# Tuning a minibinder against a peptidyl-prolyl isomerase

We begin with a helical minibinder of 92 residues, which rests two helices and some loops against a peptidyl-prolyl cis-trans isomerase from Myxococcota. All structures and binding effects here are model predictions, and experiments might show something different.

Target sequence: MPTCPSPRPWSLLAALLVGCVFVPPPPLPEEIAAMEAAKAARKSGRPQAPGEAGAEEGGGGGTEIAFKKGDAAPEGMTAAQVRAYAVAQGDPEAGEFTLEEALAGLPGRPDDALWVLFKTPRGVLECELEVERTPKTIANFVGLARGLRPWYDKASDAWVKRPYYDNTTFHRVIPGFMVQAGDPTGTGLGNPGYVIEDEIDPELIHDAPGVLSMANRGPNTGSAQFFITLNPTPHLDGKHTVFGHCNDAAMRLADDIALVPRDANDKPRDPELLNSVEIVRRPRVR

Starting binder: MSLNEEIMKGFVEFLELVFPGKLTEELKEYMLEFAKENDPEDLFDDEEFLEILEDFYEEKLKDDPMQRVDSREQLKKFFENLFIYFLKRFVR

Structure prediction before any mutation:
């Protein structure tokens, strides 16, 4: 059967729109419940800011609203409230997981550059991490990737220490915008049971493709989900923690991931796997 | 069809890929008609287009936190960057 090629650039887009992208890839590593979960996530709506949830109504009498286990993280929390939320969720780290803990046992010199290798069936996406200006975000991301940061596993009703990102997917992909991953449920609603503070730096912005940034539902609600930009996205500046920058080869792979057929929730129809996330030290290039 | 019209048709098709099933007929028709008499890059300086784009945003995009913008200028820039990406990836 002939492929659906187009010799012209805009004819290539028309070929994609008429369903040439429905030719399935050869390997069928059955990617199971992720499509169902993405549908459920869209129908459940988005997280609400804590103030919008009615904090205004409780002000009489001076009683502070306590966090409950299972509550969605309110936006706009202070650093102390982020930690109190983590304690209320049962976080064994009480919101205090450190960069030293995240890097424990990692080979190389402490002053080497820190890189993330996103291993996919298409190849490895390599991004350099911004350790100095986003240390809390890096501690969290690296700790989850290496299985050193405990996270809450709903299936076992326990906090576990295993690599959070292994065998996950790029569950939301939008050509010309970004690819998003970091949710083991594949729904966009998955989280590790806690949140972290934003680490906004005016020089770390979404001004190019290849920006590695934290997904969230408002101020101080980032946790594990992240995205890689395919284009400048300056409307996200000041709202999302930029914590890394990917090389050109990673960008080409990410573009290919974004162009796969996807459903109404922007979820790839055939799962785009993130097999593992490895953290490595590399000597700084002079 | 002129080169401008072919470029704009391609950009409309790219936007269908970016926003599958969401593009309004008004938005698509306006863009295609604009290219009959105008260079496609001038689209983002056209007040009527920006009004149509704002209506599209309000109806289809504003409820997505990752696509939410705070101003017309951010919305304009978002779509300008999509056009630049489209040109680099699929035309140039």
């Amino acid at each position: 059967m002939p492929t659906c090629p187009s010799p012209r650039p805009w004819s290539l887009l028309a070929a994609l729109l008429v369903g040439c992208v429905f030719v399935p890839p050869p390997p069928l590593p059955e990617e199971i419940a992720a499509m169902e979960a993405a549908k459920a996530a869209r129908k459940s709506g988005r997280p609400q800011a804590p103030g919008e949830a009615g904090a205004e109504e409780g002000g009489g009498g001076g009683t502070e609203i306590a966090f409950k286990k299972g509550d969605a993280a309110p936006e706009g929390m202070t650093a102390a409230q982020v930690r109190a939320y983590a304690v209320a969720q049962g976080d064994p780290e009480a919101g205090e997981f450190t960069l030293e803990e995240a890097l424990a046992g990692l080979p190389g010199r402490p002053d080497d550059a820190l890189w993330v290798l996103f291993k996919t069936p298409r190849g490895v996406l390599e991004c350099e991490l911004e350790v100095e200006r986003t240390p809390k975000t890096i501690a969290n991301f690296v700790g989850l990737a290496r299985g050193l940061r405990p996270w809450y596993d709903k299936a076992s009703d326990a906090w576990v220490k295993r690599p959070y990102y292994d065998n996950t997917t790029f569950h939301r992909v939008i050509p010309g915008f970004m690819v998003q991953a970091g949710d083991p449920t594949g729904t966009g609603l998955g989280n590790p049971g806690y949140v972290i503070e934003d680490e906004i730096d005016p020089e770390l912005i979404h001004d190019a493709p290849g920006v590695l940034s934290m997904a969230n539902r408002g101020p101080n609600t980032g946790s594990a989900q992240f995205f890689i930009t395919l284009n400048p996205t300056p409307h996200l500046d000041g709202k999302h923690t930029v914590f890394g920058h990917c090389n050109d080869a990673a960008m080409r792979l990410a573009d290919d991931i974004a162009l796969v057929p996807r459903d109404a929730n922007d979820k790839p129809r055939d799962p785009e796997l993130l097999n593992s996330v490895e953290i490595v030290r590399r000597p700084r290039v002079r | 069809m002129s080169l401008n019209e072919e470029i704009m048709k391609g950009f409309v098709e790219f936007l269908e890929l970016v926003f599958p099933g969401k593009l309004t007929e008004e938005l698509k028709e306006y863009m295609l008609e604009f290219a009959k008499e105008n260079d496609p890059e001038d689209l983002f300086d056209d007040e009527e287009f920006l009004e149509i784009l704002e209506d599209f945003y309000e109806e289809k995009l504003k409820d997505d936190p990752m696509q939410r913008v705070d101003s017309r200028e951010q919305l304009k820039k978002f779509f300008e960057n999509l056009f630049i990406y489209f040109l680099k990836r699929f035309v140039r």

On the binder's first helix, Phe14 lies against target Pro175, while Leu17 and Val18 make backbone hydrogen bonds to target Arg262. Further along, a binder loop sets Met66 among hydrophobic target residues, flanked by salt bridges from binder Asp64 to target Arg172 and from binder Asp70 to target Lys239. The binder's fifth helix runs past target His235, Phe177, Gly176 and Asn231 toward Asp255 and Asp256.

## 1. R89W

Binder Arg89, on the fifth helix, forms salt bridges with target Asp255 and Asp256. With tryptophan here, predicted affinity is lower. The binder shifts, and the indole meets target Pro5, Arg8 and Leu259, which probably does not repay the lost charge pairing.

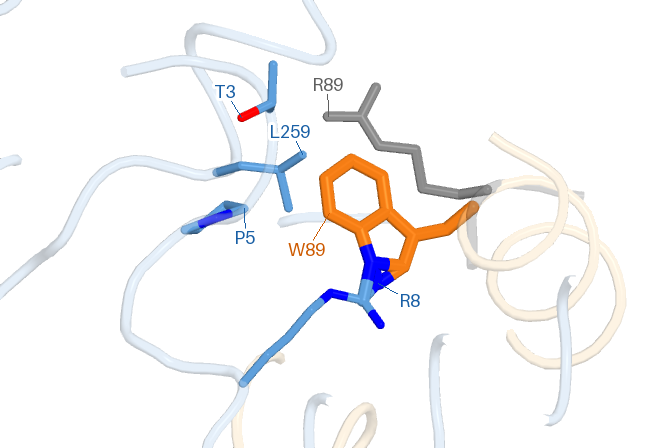
R89W near target Thr3, Pro5, Arg8 and Leu259, with the old side chain in gray, the new one in orange and target residues in blue. Each close-up shows one of several predicted models, with close polar atoms joined by dashes; the description keeps to bonds found in a majority of the models.

## 2. Y85R

A turn earlier, binder Tyr85 lies against target Gly176, Asn231 and Asp255, hydrogen bonding to the aspartate. Arginine is predicted to diminish binding greatly, and the mutant cannot be placed reliably. Although arginine could pair with an aspartate, its flexible chain may be a poor replacement for a flat ring.

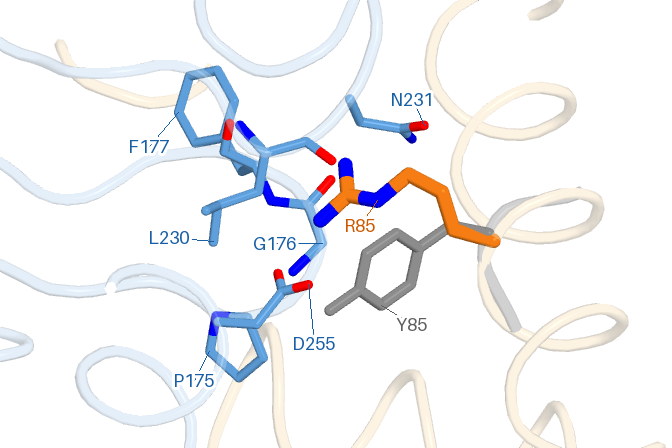
Y85R overlaid on the earlier pose, near target Gly176, Asn231 and Asp255.

## 3. M66L

In the binder's loop, Met66 nestles against target Phe177, Met178 and Phe227 and makes a backbone hydrogen bond to His235. The leucine mutant is about level by the score, so we keep methionine. In a shifted pose, leucine trades target Phe227 for Leu236 and His240 and retains the other contacts. This patch seems to accept either hydrophobic shape.

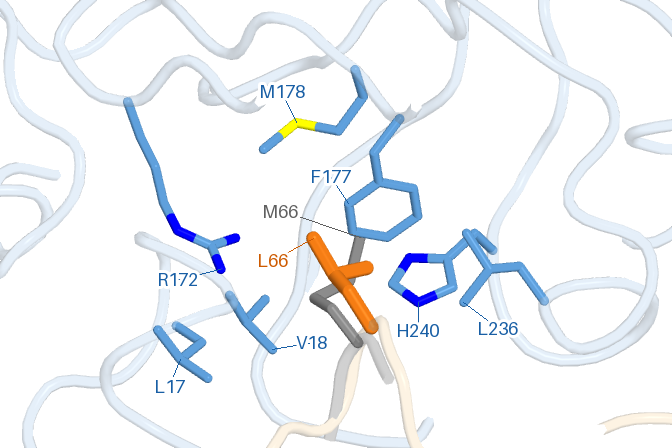
M66L among target Phe177, Met178, Leu236 and His240.

## 4. F90L

Binder Phe90, on the fifth helix, only grazes target Leu259. The leucine mutant underperforms badly in silico, and no dependable pose emerges. So faint a contact cannot explain the loss; perhaps the aromatic ring supports the binder's own fold.

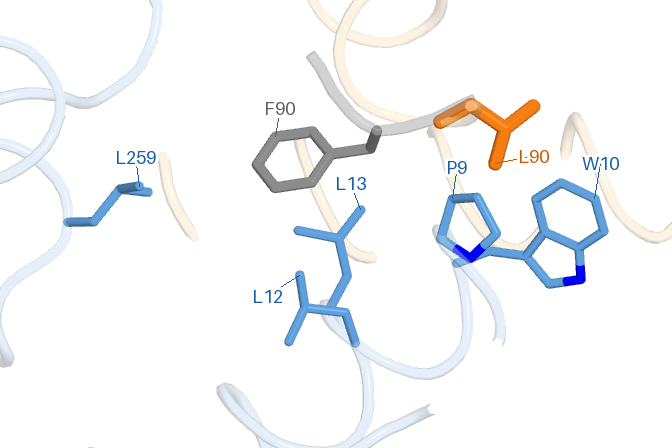
F90L overlaid on the earlier pose, near target Pro9, Trp10, Leu12, Leu13 and Leu259.

## 5. V18F

On the first helix, binder Val18 hydrogen bonds through its backbone to target Arg262. Phenylalanine is expected to hurt severely. The binder's placement becomes uncertain, possibly because the ring is too bulky for a spot where the backbone comes so close to the target.

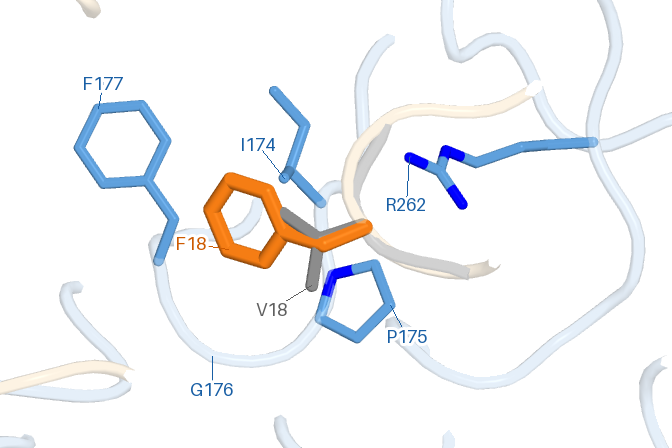
V18F overlaid on the earlier pose, near target Ile174, Pro175 and Arg262.

## 6. Y85S

We return to binder Tyr85 and its contacts with target Gly176, Asn231 and Asp255, now substituting serine. Predicted affinity is far lower, again without a trustworthy pose. Serine keeps a hydroxyl and arginine has length, yet neither suffices, suggesting that this site needs tyrosine's ring to pack and to position its hydrogen bond.

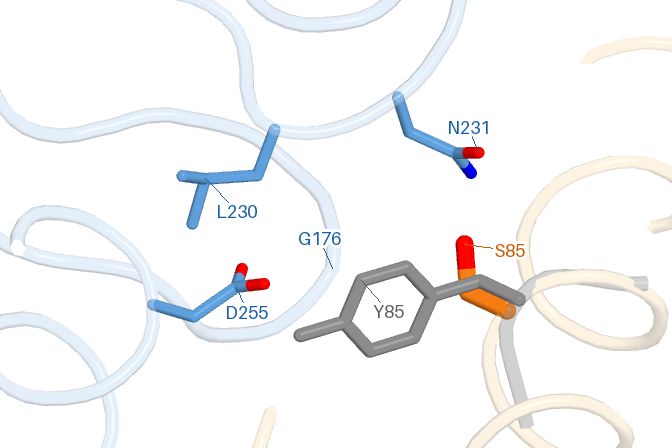
Y85S overlaid on the earlier pose, near target Gly176, Leu230, Asn231 and Asp255.

## 7. V18T

Binder Val18, with its backbone bond to target Arg262, now becomes the similarly shaped but polar threonine. This mutant is inferior by the score. The binder moves, keeping that bond and adding one to the backbone of target Pro175. Taking the hydroxyl out of water may cost more than the new bond returns. Together with phenylalanine, this points to a preference for something compact and nonpolar.

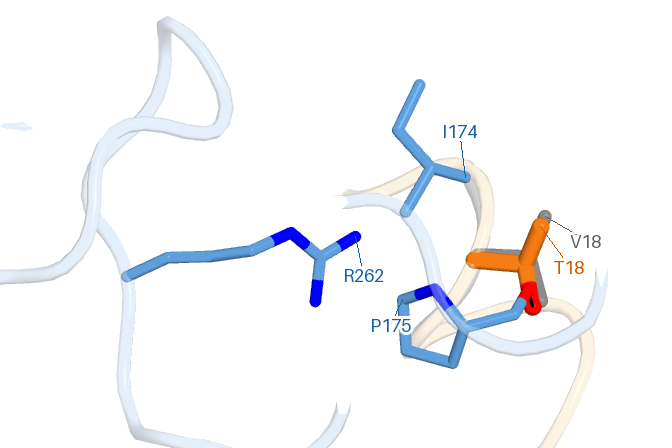
V18T beside target Ile174, Pro175 and Arg262.

## 8. D70V

Binder Asp70 is the loop residue that pairs with target Lys239. Substituting valine is predicted to diminish binding. Valine finds no lasting partner, and as the pose changes, binder Met66 loses both its contact with target Met178 and its backbone bond to His235. Binder Phe90 does settle against target Leu259, but the salt bridge seems to matter more, perhaps by keeping the loop seated.

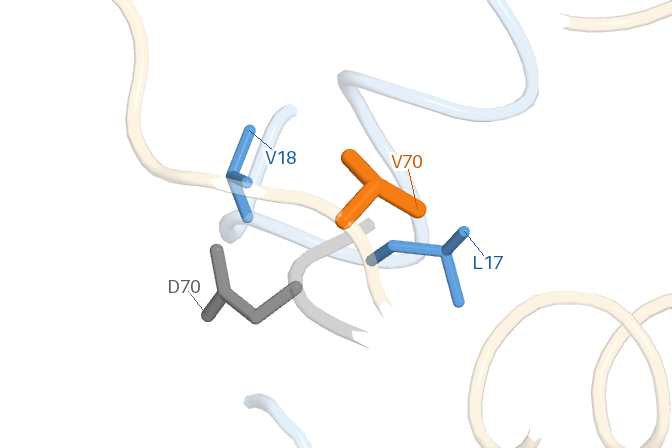
D70V with the target's own Leu17 and Val18.

## 9. F14W

Binder Phe14 rests on target Pro175 from the first helix. Enlarged to tryptophan, it underperforms in silico, leaving the starting binder as the best design so far. The indole reaches target Gly176 as well as Pro175, but the binder shifts, and accommodating the larger ring may spoil the fit.

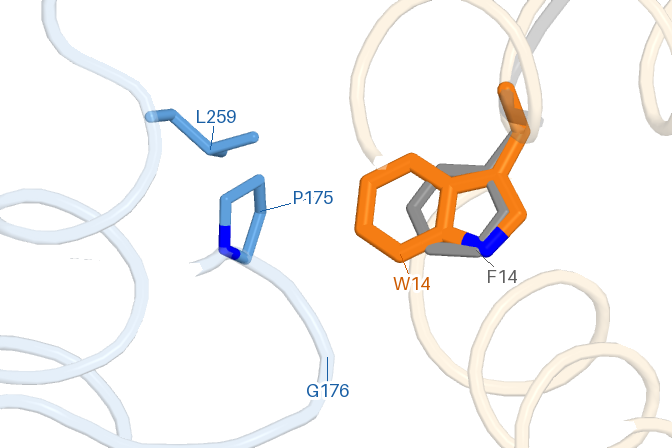
F14W beside target Pro175, Gly176 and Leu259.

## 10. P20I

In the loop after the first helix, binder Pro20 leans on target Arg262. Isoleucine is predicted to boost binding greatly, and we carry P20I forward. The pose adjusts, but the partner is still Arg262, so the contacts alone do not explain the gain. Removing proline's ring may let the loop relax, while isoleucine could fit better along the arginine's hydrocarbon stem.

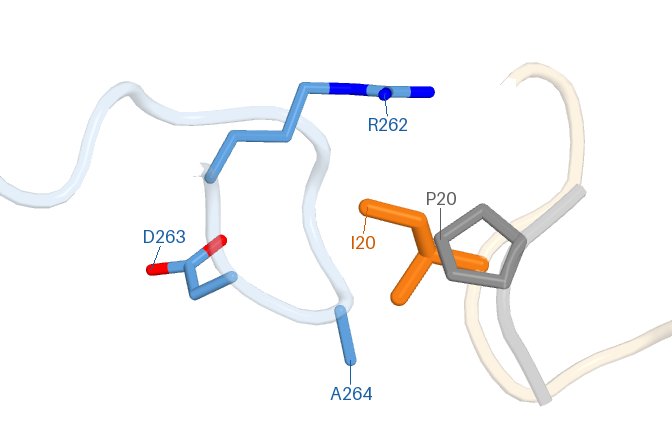
P20I beside target Arg262, Asp263 and Ala264.

## 11. L17F

Binder Leu17, on the first helix, makes a backbone hydrogen bond to target Arg262. With phenylalanine, predicted affinity roughly matches that of the P20I design, so leucine stays. The bond survives a shift in pose, and the ring meets target Pro175 and Leu259, which also gain contacts from binder Val18 and Phe90, respectively. Notice that extra contact need not bring a predicted benefit.

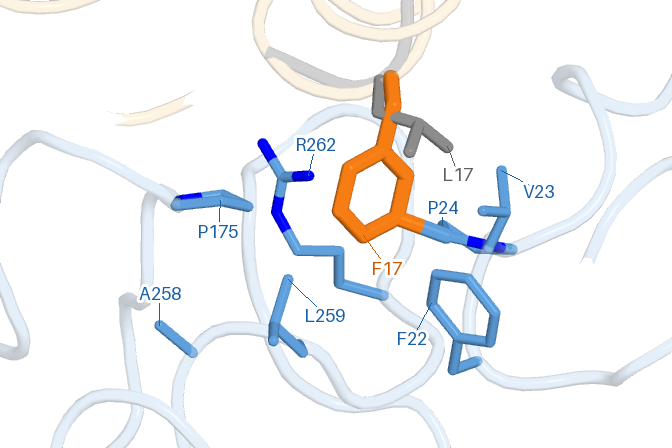
L17F near target Pro175, Leu259 and Arg262.

## 12. L17Y

The same binder Leu17, bonded through its backbone to target Arg262, now becomes tyrosine. This substitution is expected to hurt. The repositioned binder makes the contacts we saw with phenylalanine, also touches target Phe22 and Pro24, and hydrogen bonds to the backbone of target Leu259 and Val260. Since the plain ring is tolerated, the likely cost lies in burying the hydroxyl or making room for it.

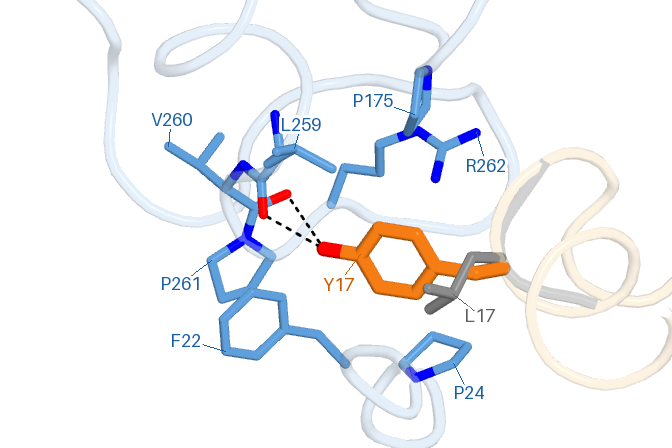
L17Y among target Phe22, Pro24, Pro175, Leu259, Val260 and Arg262.

## 13. R68N

Binder Arg68, in the loop carrying Met66, only brushes target His235 and Lys239. The asparagine mutant is far inferior by the score. It retains a faint contact with His235, while binder Met66 picks up target Phe22. These small changes leave the result unexplained, though arginine might help maintain the loop's shape.

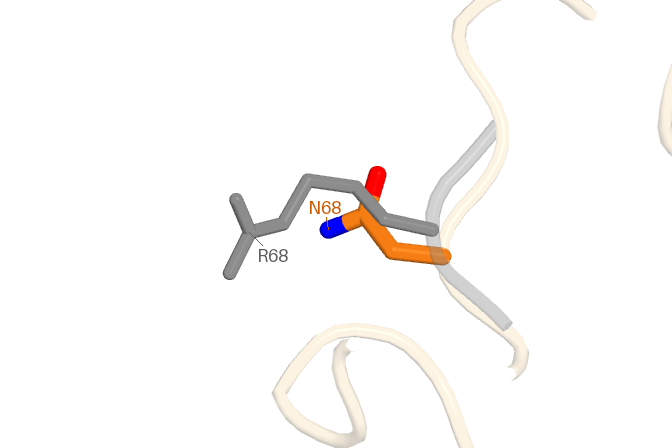
R68N, with no target residue close enough to be drawn.

## 14. Q67Y

Next door, binder Gln67 lies against target Phe177. The tyrosine mutant outperforms the best design so far by a wide margin in silico, so Q67Y joins P20I. Tyrosine keeps the same partner, and in the adjusted pose binder Arg68 gains a backbone hydrogen bond to target Lys239. An aromatic ring probably suits Phe177 better than a polar amide does, and may help seat the whole loop.

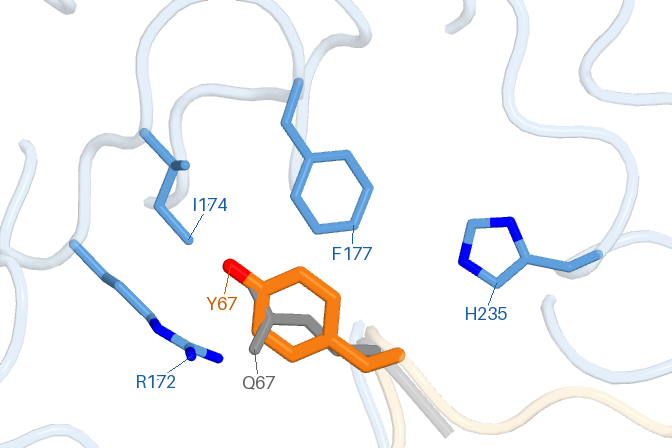
Q67Y beside target Arg172, Ile174, Phe177 and His235.

## 15. Y67F

This substitution removes the hydroxyl from binder Tyr67, which sits on target Phe177. Predicted affinity is essentially unchanged, and we retain tyrosine. After a shift, phenylalanine touches target Ile174 as well as Phe177. The comparison suggests that the ring supplies the benefit and the hydroxyl is dispensable.

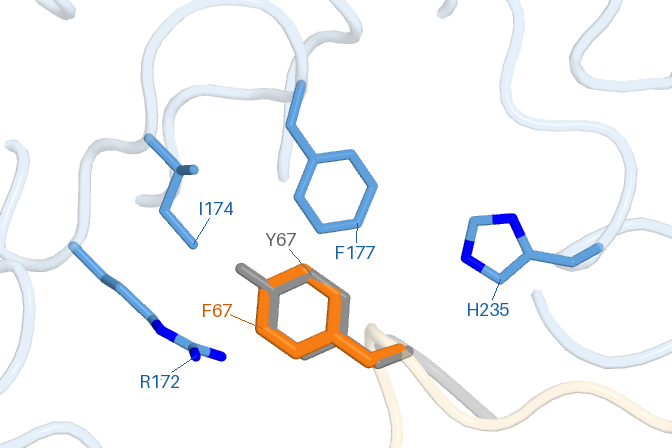
Y67F beside target Arg172, Ile174, Phe177 and His235.

## 16. Q74E

Binder Gln74, on the fifth helix, rests against target His235. Glutamate is expected neither to help nor to hurt much, so glutamine remains. The binder moves but preserves the contact, which may depend more on side-chain shape than on charge.

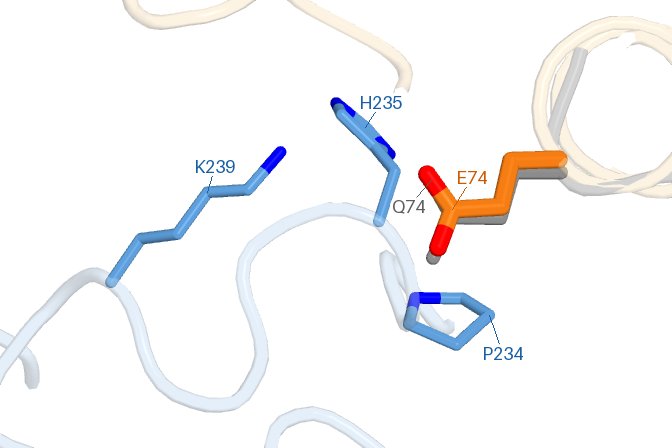
Q74E near target Pro234, His235 and Lys239.

## 17. F90Y

Binder Phe90, in glancing contact with target Leu259, now gains a hydroxyl. The mutant performs about equally in silico and is not carried forward. The pose changes, yet the contact stays marginal. Set beside the large loss with leucine, this suggests that an aromatic ring matters here, possibly within the binder itself.

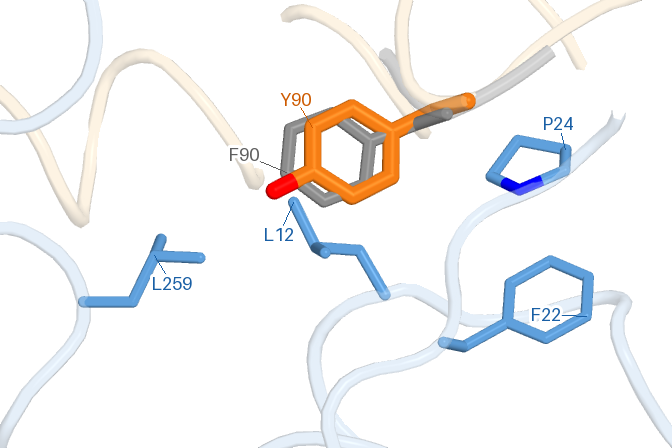
F90Y near target Leu12, Phe22, Pro24 and Leu259.

## The resulting design and what this target wants

The best design overall is P20I/Q67Y. Its predicted affinity is far higher than the starting binder's, and its interface is modelled with confidence.

Final binder: MSLNEEIMKGFVEFLELVFIGKLTEELKEYMLEFAKENDPEDLFDDEEFLEILEDFYEEKLKDDPMYRVDSREQLKKFFENLFIYFLKRFVR

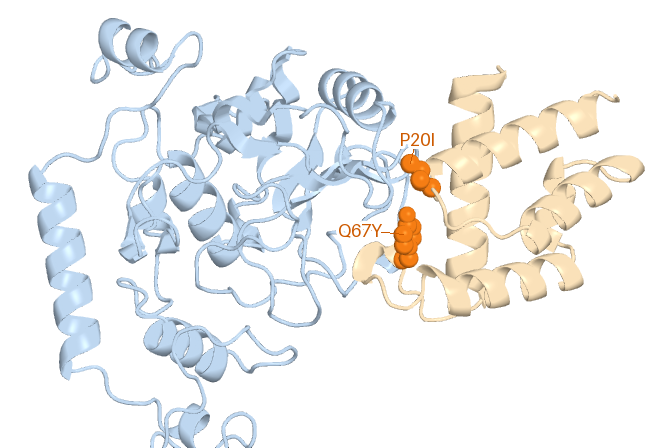
The whole final complex, with the target in pale blue, the binder in pale orange and the P20I/Q67Y side chains as orange spheres.

The predictions favor a binder loop that covers the hydrophobic patch around target Phe177, with methionine or leucine at position 66 and an aromatic ring at 67. Binder Asp64 and Asp70 flank these, pairing with target Arg172 and Lys239, and binder Arg68 is best retained.

Around target Pro175 and Arg262, they favor a binder with phenylalanine at 14, leucine or phenylalanine at 17, compact valine at 18 and isoleucine over proline at 20. On the binder's fifth helix, Phe78, Asn81 and Leu82 make contacts that were not varied, Tyr85 appears essential, and position 74 accepts glutamine or glutamate. Position 90 prefers an aromatic ring. Arginine is favored over tryptophan at 89, although its salt bridges are not among the final design's contacts.

The predictions argue against extra bulk at binder positions 14 and 18, hydroxyls at 17 and 18, losing the charged residues at 68 and 70, and removing the rings at 85 and 90.